Substitutions in a nanobody against the phosphocarrier protein HPr

The target is the phosphocarrier protein HPr from a Planctomycetota bacterium.

Target sequence: MELRRTVHVVNEQGLHARPCHAVVAMALEYLAELSVCHGEYQVNGKSILSLMTLNAPQGTELLLVASGADAAQLLDVLEDLFRAGFAIGES

Starting nanobody, numbered sequentially rather than by an antibody scheme: QVQLVESGGGLVQAGGSLRLSCAASGATGNILRITWFRQAPGKEREFVAAVSWSTGRTTYLPSVKGRFTISRDNAKNTVYLQMSSLKPEDTAVYYCGGFALDASSPPGFSHYWGQGTQVTVSS

A model of the two together, with the target as the first chain:
């Protein structure tokens, strides 16, 4: 039922407003519920304000927890976002 | 803006093979992943396979795993779907879709879709 994916914050400025907007914008395209966890602290991954409370700096390990029909696809795209450091297409 | 164009569809007998192409053009440096979907008449659109642009990680619909292979050629900005051991139930219009990060403010991303290519598998 629940799927989990570990991601890392690789961008220099951490999980600030711009990455939080990108995460929420992506997650809202999917039906799955999304939670983002830092240790025991868990927030709603479809809420920008909630995500910002993580205040996760560069190097932070986060756990993505998703459930629903398209949870696997959501986790795959979010993993790509985190790996890119939210800064894509420097061409 | 990213444009996606599918090609390679056609009529093939059961057990046959086809190779679909999804050519990406435009601002392709922002692409995160390319996904193939299919839609048969009277059915909802179905996920088939996806590939990550940065890692090359692939994911498949269970019923096509082992028969279909998704791959990419970054130099050509093209994603391929090699379909083998085709069955009549694989008959559908196949669409490639893409997610690309948008550098606008506020930040966002865009979905891009091709026009679709018909695959018909006769028994």
């Amino acid at each position: 039922m629940e799927l989990r994916r570990t991601v890392h914050v690789v961008n220099e400025q951490g999980l600030h407003a711009r990455p939080c907007h990108a995460v929420v914008a992506m997650a809202l395209e999917y039906l799955a519920e999304l939670s983002v966890c830092h240790g025991e602290y868990q927030v709603n991954g479809k809420s920008i304000l909630s995500l910002m409370t993580l205040n996760a700096p560069q190097g932070t390990e986060l756990l993505l927890v998703a459930s629903g029909a398209d949870a696997a696809q959501l986790l795959d795209v979010l993993e790509d976002l985190f790996r890119a450091g939210f800064a894509i297409g420097e061409s | 803006q990213v444009q996606l164009v599918e090609s390679g569809g056609g009529l093939v007998q059961a057990g046959g093979s086809l190779r679909l192409s999804c050519a990406a053009s435009g601002a392709t440096g922002n692409i995160l992943r390319i996904t193939w979907f299919r839609q048969a008449p009277g059915k909802e659109r179905e996920f088939v396979a996806a590939v990550s642009w940065s890692t090359g990680r692939t994911t498949y619909l269970p019923s096509v795993k082992g028969r279909f292979t998704i791959s990419r050629d970054n130099a050509k900005n093209t994603v391929y779907l090699q379909m083998s051991s085709l069955k009549p139930e694989d008959t559908a219009v196949y669409y490639c879709g893409g997610f690309a990060l948008d550098a606008s403010s506020p930040p966002g991303f865009s979905h891009y879709w091709g026009q679709g290519t018909q695959v018909t598998v006769s028994s």

All structures and binding outcomes here come from computation, not from measurement.

1. True or false: G29W, in the binder's CDR1, changes predicted binding very little compared with the reference (the best design so far, initially the starting nanobody). Prediction: False; binding deteriorates. Neither design can be placed reliably on HPr, so no contacts explain the result. Glycine allows backbone shapes that bulky tryptophan disfavors, which may matter in this loop. G29 stays.

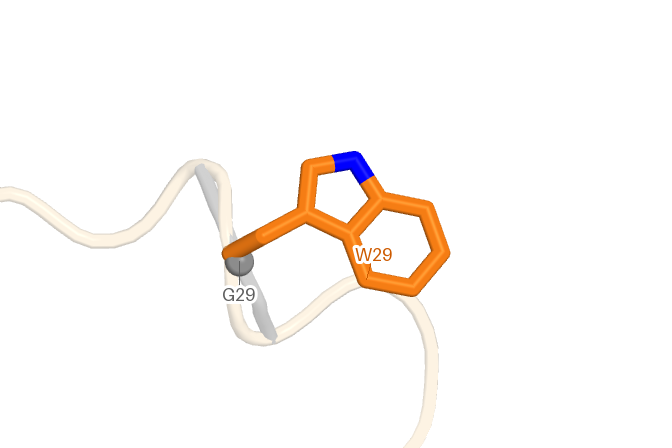
G29W, with the old binder laid onto the new pose and no target residue near enough to draw; close-ups show the old side chain in gray, the new one in orange and target residues in blue. The close-ups each come from a single predicted structure, whose polar contacts are dashed; the discussion ignores those that don't recur across predictions.

2. Is the CDR1 mutant R33F predicted to be a better binder than the reference? Prediction: No, worse. A flexible, positively charged side chain gives way to an uncharged aromatic ring. The binding mode is uncertain both before and after, so the loss cannot be traced to a particular partner on HPr. The substitution is dropped.

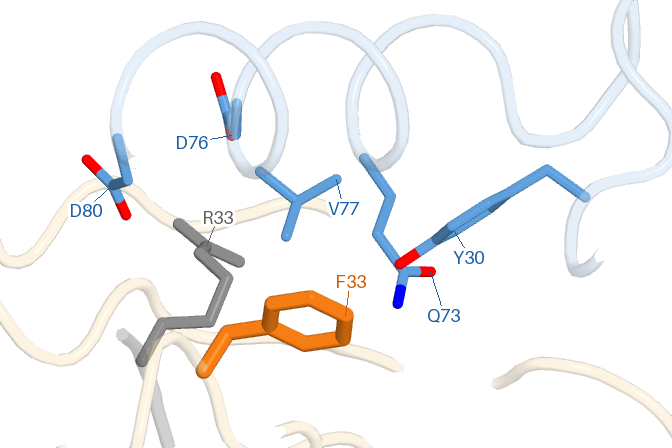
Binder substitution R33F, with target residues Y30, Q73, D76, V77 and D80.

3. Does predicted binding get worse or better with R33K in CDR1? Prediction: Worse than the reference, most likely. Lysine keeps the positive charge but replaces arginine's flat, branched guanidinium group with a single amine. There is no dependable structure to consult, though the result suggests that charge alone is not enough here. R33 stays.

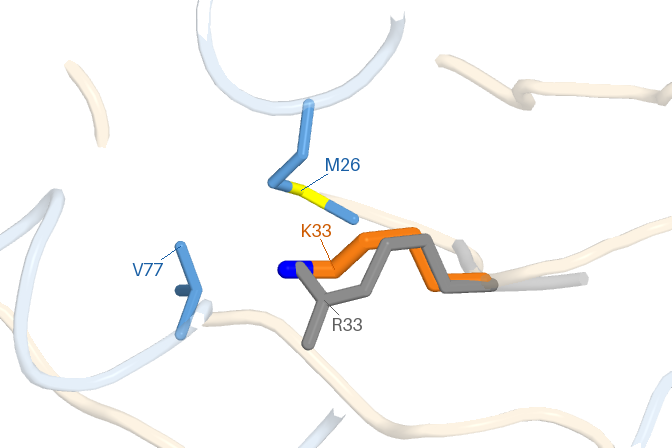
R33K, with the old binder laid onto the new pose, beside target residues M26 and V77.

4. Is the CDR2 mutant R57K expected to keep, gain or lose binding relative to the reference? Prediction: Likely to lose binding. The charge is preserved, so arginine's longer reach or richer hydrogen bonding may be what counts. Neither design settles into a trustworthy pose that could confirm this, and the reference is unchanged.

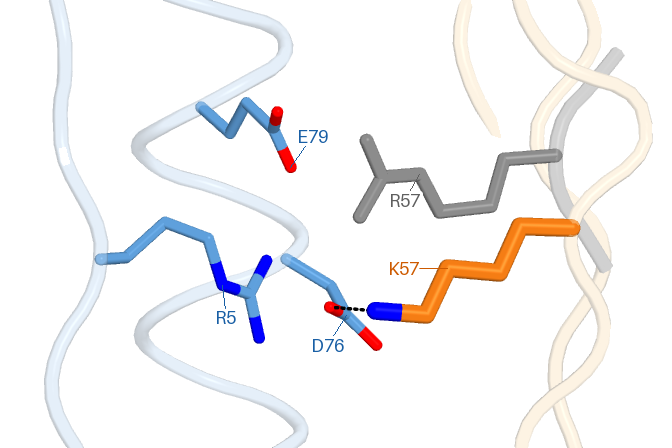
Binder substitution R57K, with target residues R5, D76 and E79.

5. True or false: with R33S in CDR1, the binder is no longer expected to bind as well as the reference. Prediction: True, it binds less well. Serine is small, polar and neutral. Contacts remain unresolved, but an aromatic, a basic and a small residue have now all fallen short, which points to something specific to arginine. R33 is retained.

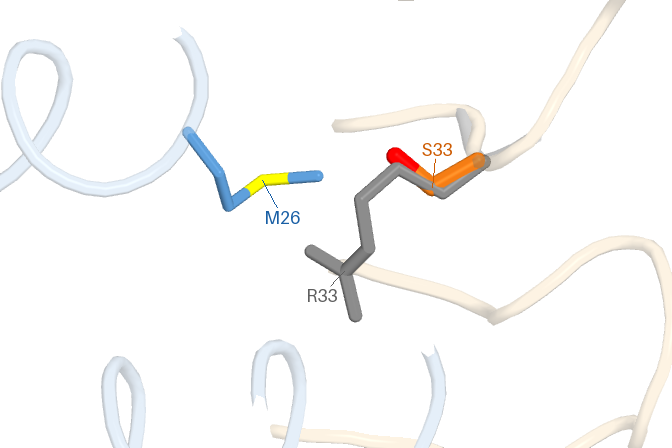
R33S, with the old binder laid onto the new pose, beside target residue M26.

6. Does the CDR2 substitution T55G tend to improve or spoil modelled binding? Prediction: It tends to spoil it. Glycine removes threonine's hydroxyl and methyl groups and frees the backbone. The loop may benefit from threonine's shape, but neither complex is modelled firmly enough to tell. The reference keeps T55.

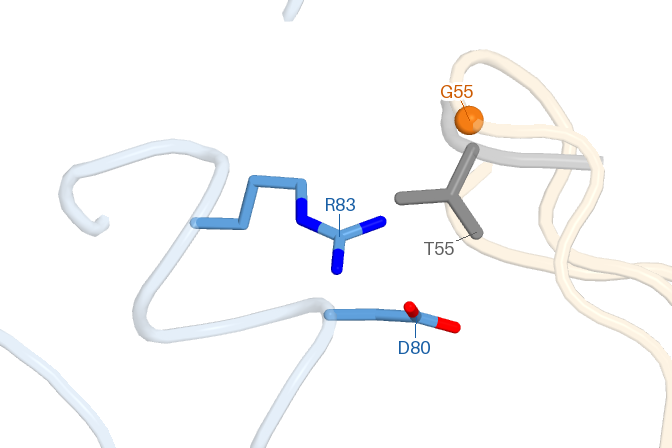
Binder substitution T55G, with target residues D80 and R83.

7. True or false: compared with the reference, S52Y in CDR2 changes predicted binding very little. Prediction: False; binding deteriorates. Tyrosine still offers a hydroxyl, but carries it at the far end of a large ring. Size is a plausible cause, although no reliable contacts are available for either design. The mutant is set aside.

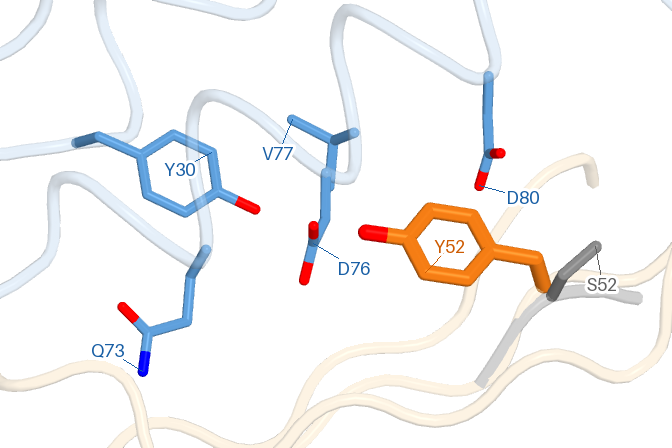
S52Y, with the old binder laid onto the new pose, among target residues Y30, Q73, D76, V77 and D80.

8. Is the CDR2 mutant T55Q predicted to be the better binder here? Prediction: No, worse than the reference. Glutamine is polar like threonine, but longer and more flexible. The placement on HPr is still uncertain; since glycine also loses ground, threonine's compact, branched shape may be what suits this position. The starting nanobody remains the reference.

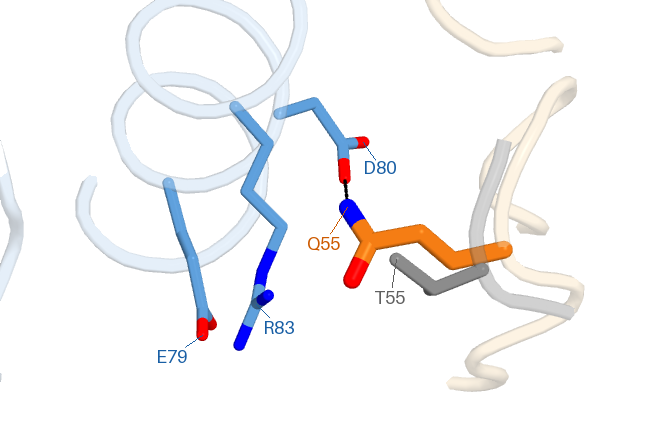
Binder substitution T55Q, with target residues E79, D80 and R83.

9. Does computed binding get worse or better with P107W in CDR3? Prediction: Better, most likely. The reference has no well-defined position on HPr, whereas the mutant does, with W107 lying against target residues H21 and A25. The broad indole ring probably covers this helical surface in a way that proline's small ring cannot, helping to anchor the loop. P107W is carried forward as the new reference.

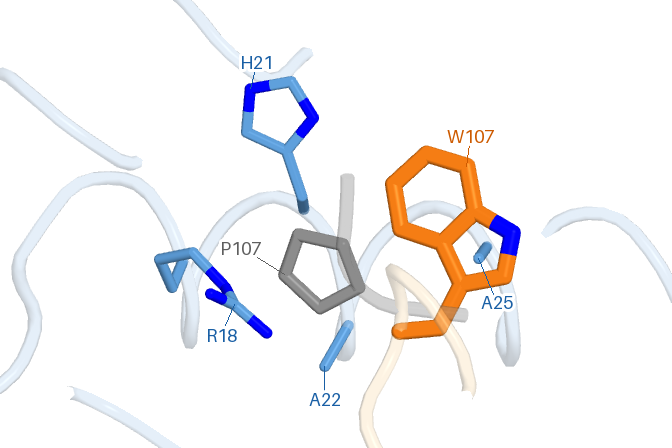
Binder substitution P107W, with target residues R18, H21, A22 and A25.

10. Is the reference expected to keep, gain or lose binding when F99L is added in CDR3? Prediction: Likely to gain binding, by a large margin. F99 rests on the target's M26, while L99 touches both M26 and V77, two hydrophobic residues in helices. Both binder side chains are nonpolar, so the advantage probably lies in shape: the smaller, branched leucine seems to fit this patch better than a flat ring. The reference becomes F99L+P107W.

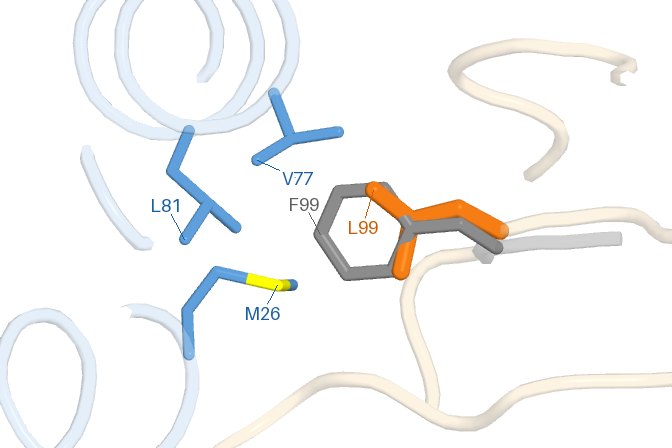
Binder substitution F99L, with target residues M26, V77 and L81.

11. True or false: with R57W in CDR2, the binder is no longer predicted to bind as well as the reference. Prediction: True, it binds far less well. In the reference, R57 forms salt bridges with the target's D76 and E79, and lies against its R5 despite their like charges. Tryptophan would remove that repulsion but cannot form salt bridges, and the mutant has no credible binding mode. The pairing with acidic residues appears to outweigh the nearby positive charge, and the earlier lysine result suggests that arginine's geometry matters too. R57 stays.

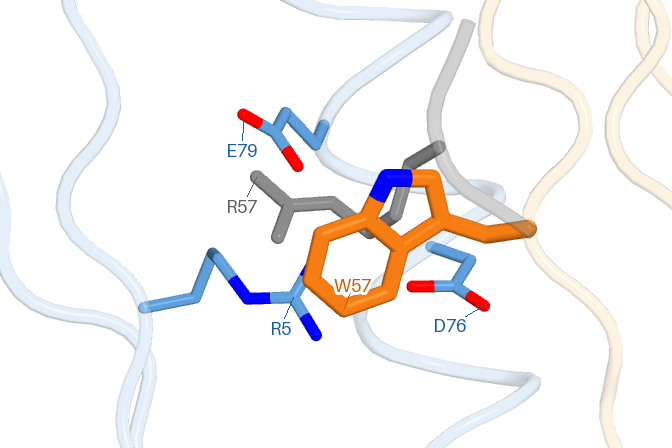
Binder substitution R57W, with target residues R5, D76 and E79.

12. Does the CDR3 substitution G108N tend to improve or spoil predicted binding? Prediction: It tends to spoil it. G108 only grazes the target's R18 and I88, whereas N108 makes a hydrogen bond to R18, so the contacts do not account for the decline. Perhaps the loop needs glycine's backbone freedom next to W107, or the new bond fails to repay the cost of shedding water. The reference keeps G108.

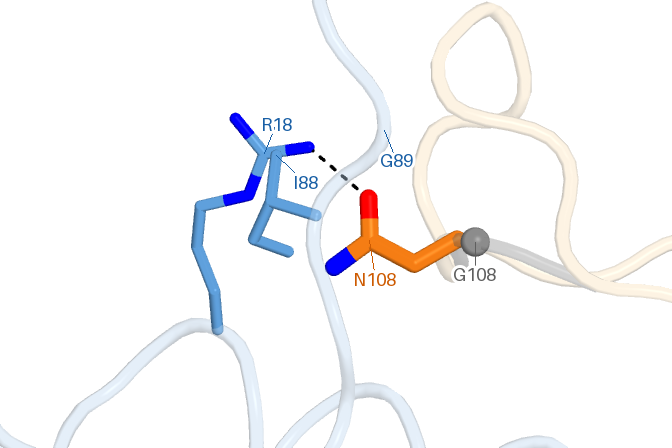
Binder substitution G108N, with target residues R18, I88 and G89.

13. True or false: compared with the reference, S52K in CDR2 changes modelled binding very little. Prediction: False; binding deteriorates sharply. S52 makes a hydrogen bond to the target's D80. Lysine might seem a natural partner for that acid, yet the mutant can no longer be positioned with confidence. Taken with S52Y, this suggests that the site has room for a short polar side chain and little more. S52 is retained.

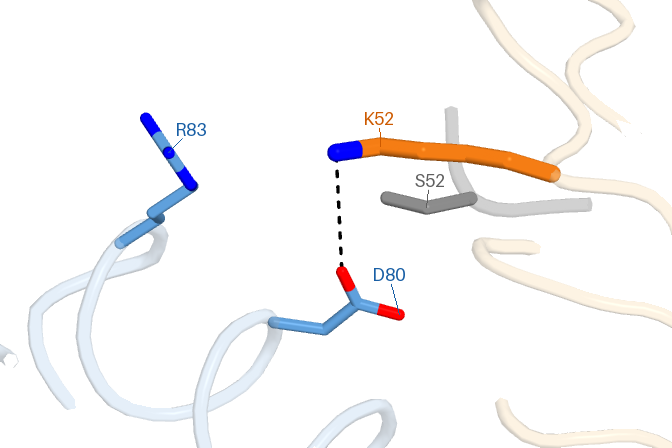
Binder substitution S52K, with target residues D80 and R83.

14. Is R33K in CDR1, now made in the F99L+P107W reference, predicted to give the better binder? Prediction: No, a worse one. R33 lies against the target's D76 and V77 and forms salt bridges with D76 and D80. K33 still touches V77 and gains a hydrogen bond to the target's Y30, but makes neither bridge. The binder's CDR2 contacts shift as well: S52 loses its hydrogen bond to D80, T55 its contact with R83, and R57 its salt bridge with E79. In exchange, S54 bonds to the target's D80, and S52 and R57 settle against D76. Arginine probably helps align both loops along this acidic helix in a way that lysine cannot. The substitution is not kept.

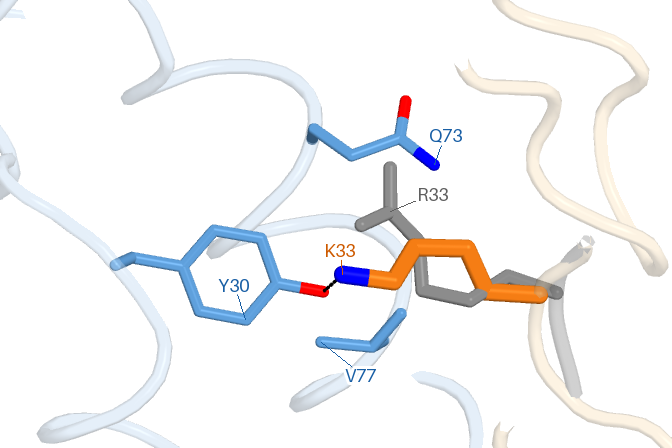
R33K, with the old binder laid onto the new pose, beside target residues Y30, Q73 and V77.

15. Does predicted binding get worse or better with F109P in CDR3? Prediction: Better than the reference, most likely. F109 contacts the target's A22, A25, M26 and L81, of which P109 keeps only M26 and L81. Elsewhere, the binder's L32 gains a contact with target A84, W107 trades target A25 for R18, and R33 loses its salt bridge with target D76. These exchanges do not plainly explain the gain. Proline may hold CDR3 in a favorable shape while still presenting a nonpolar surface. The reference becomes F99L+P107W+F109P.

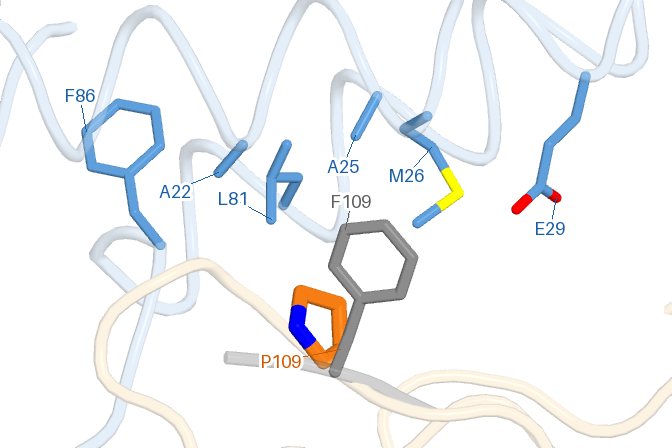
Binder substitution F109P, with target residues A22, A25, M26, E29, L81 and F86.

16. Is the F99L+P107W+F109P reference expected to keep, gain or lose binding with R33K in CDR1? Prediction: Likely to lose a great deal of binding. Here R33 sits against the target's D76 and V77 and keeps its salt bridge with D80. With lysine, no convincing pose remains. Lysine falls short in every background tried, which supports the inference that this position depends on the reach and hydrogen-bonding geometry of the guanidinium group. R33 stays.

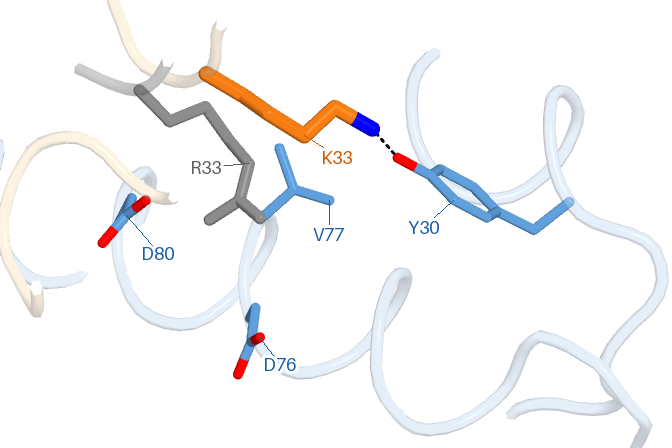
Binder substitution R33K, with target residues Y30, D76, V77 and D80.

The best design overall is F99L+P107W+F109P, with all its substitutions in CDR3. It is predicted to bind far better than the starting nanobody, and its interface is modelled with confidence.

Final sequence: QVQLVESGGGLVQAGGSLRLSCAASGATGNILRITWFRQAPGKEREFVAAVSWSTGRTTYLPSVKGRFTISRDNAKNTVYLQMSSLKPEDTAVYYCGGLALDASSPWGPSHYWGQGTQVTVSS

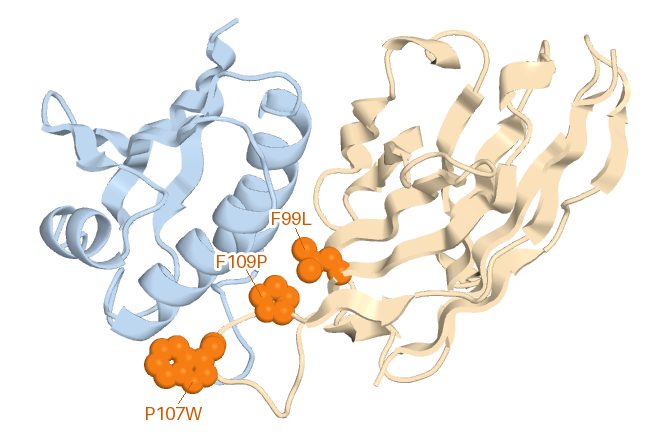
The whole final complex, with the target in pale blue, the binder in pale orange and the side chains that differ from the start as orange spheres.

Against this HPr, the predictions favor a binder that combines well-fitted nonpolar packing with precise polar contacts. CDR3 supplies much of the packing, with leucine at 99 on the target's M26, tryptophan at 107 across R18 and H21, and proline at 109 on M26 and L81. A large ring is favored at 107, while smaller nonpolar residues do better than phenylalanine at 99 and 109.

Along the target's acidic helix, the predictions favor arginine at binder position 33 to pair with D80, and arginine at 57 to pair with D76 and E79. They also favor a small serine at 52, bonded to the target's D80, and threonine at 55 against its R83. Other binder residues complete the modelled interface, although their preferences are untested: L32 meets target A84, framework F47 meets Q73, L101 meets A84, A87 and I88, and P106 meets R18, while T59 and H111 make hydrogen bonds to D76 and E29, respectively.

The predictions argue against replacing either arginine, even with lysine, against bulky or long side chains at 52, and against glycine or glutamine at 55. They also favor keeping the binder's glycines over tryptophan at 29 and asparagine at 108. A matching charge or an added hydrogen bond is not enough by itself to improve predicted binding to this target.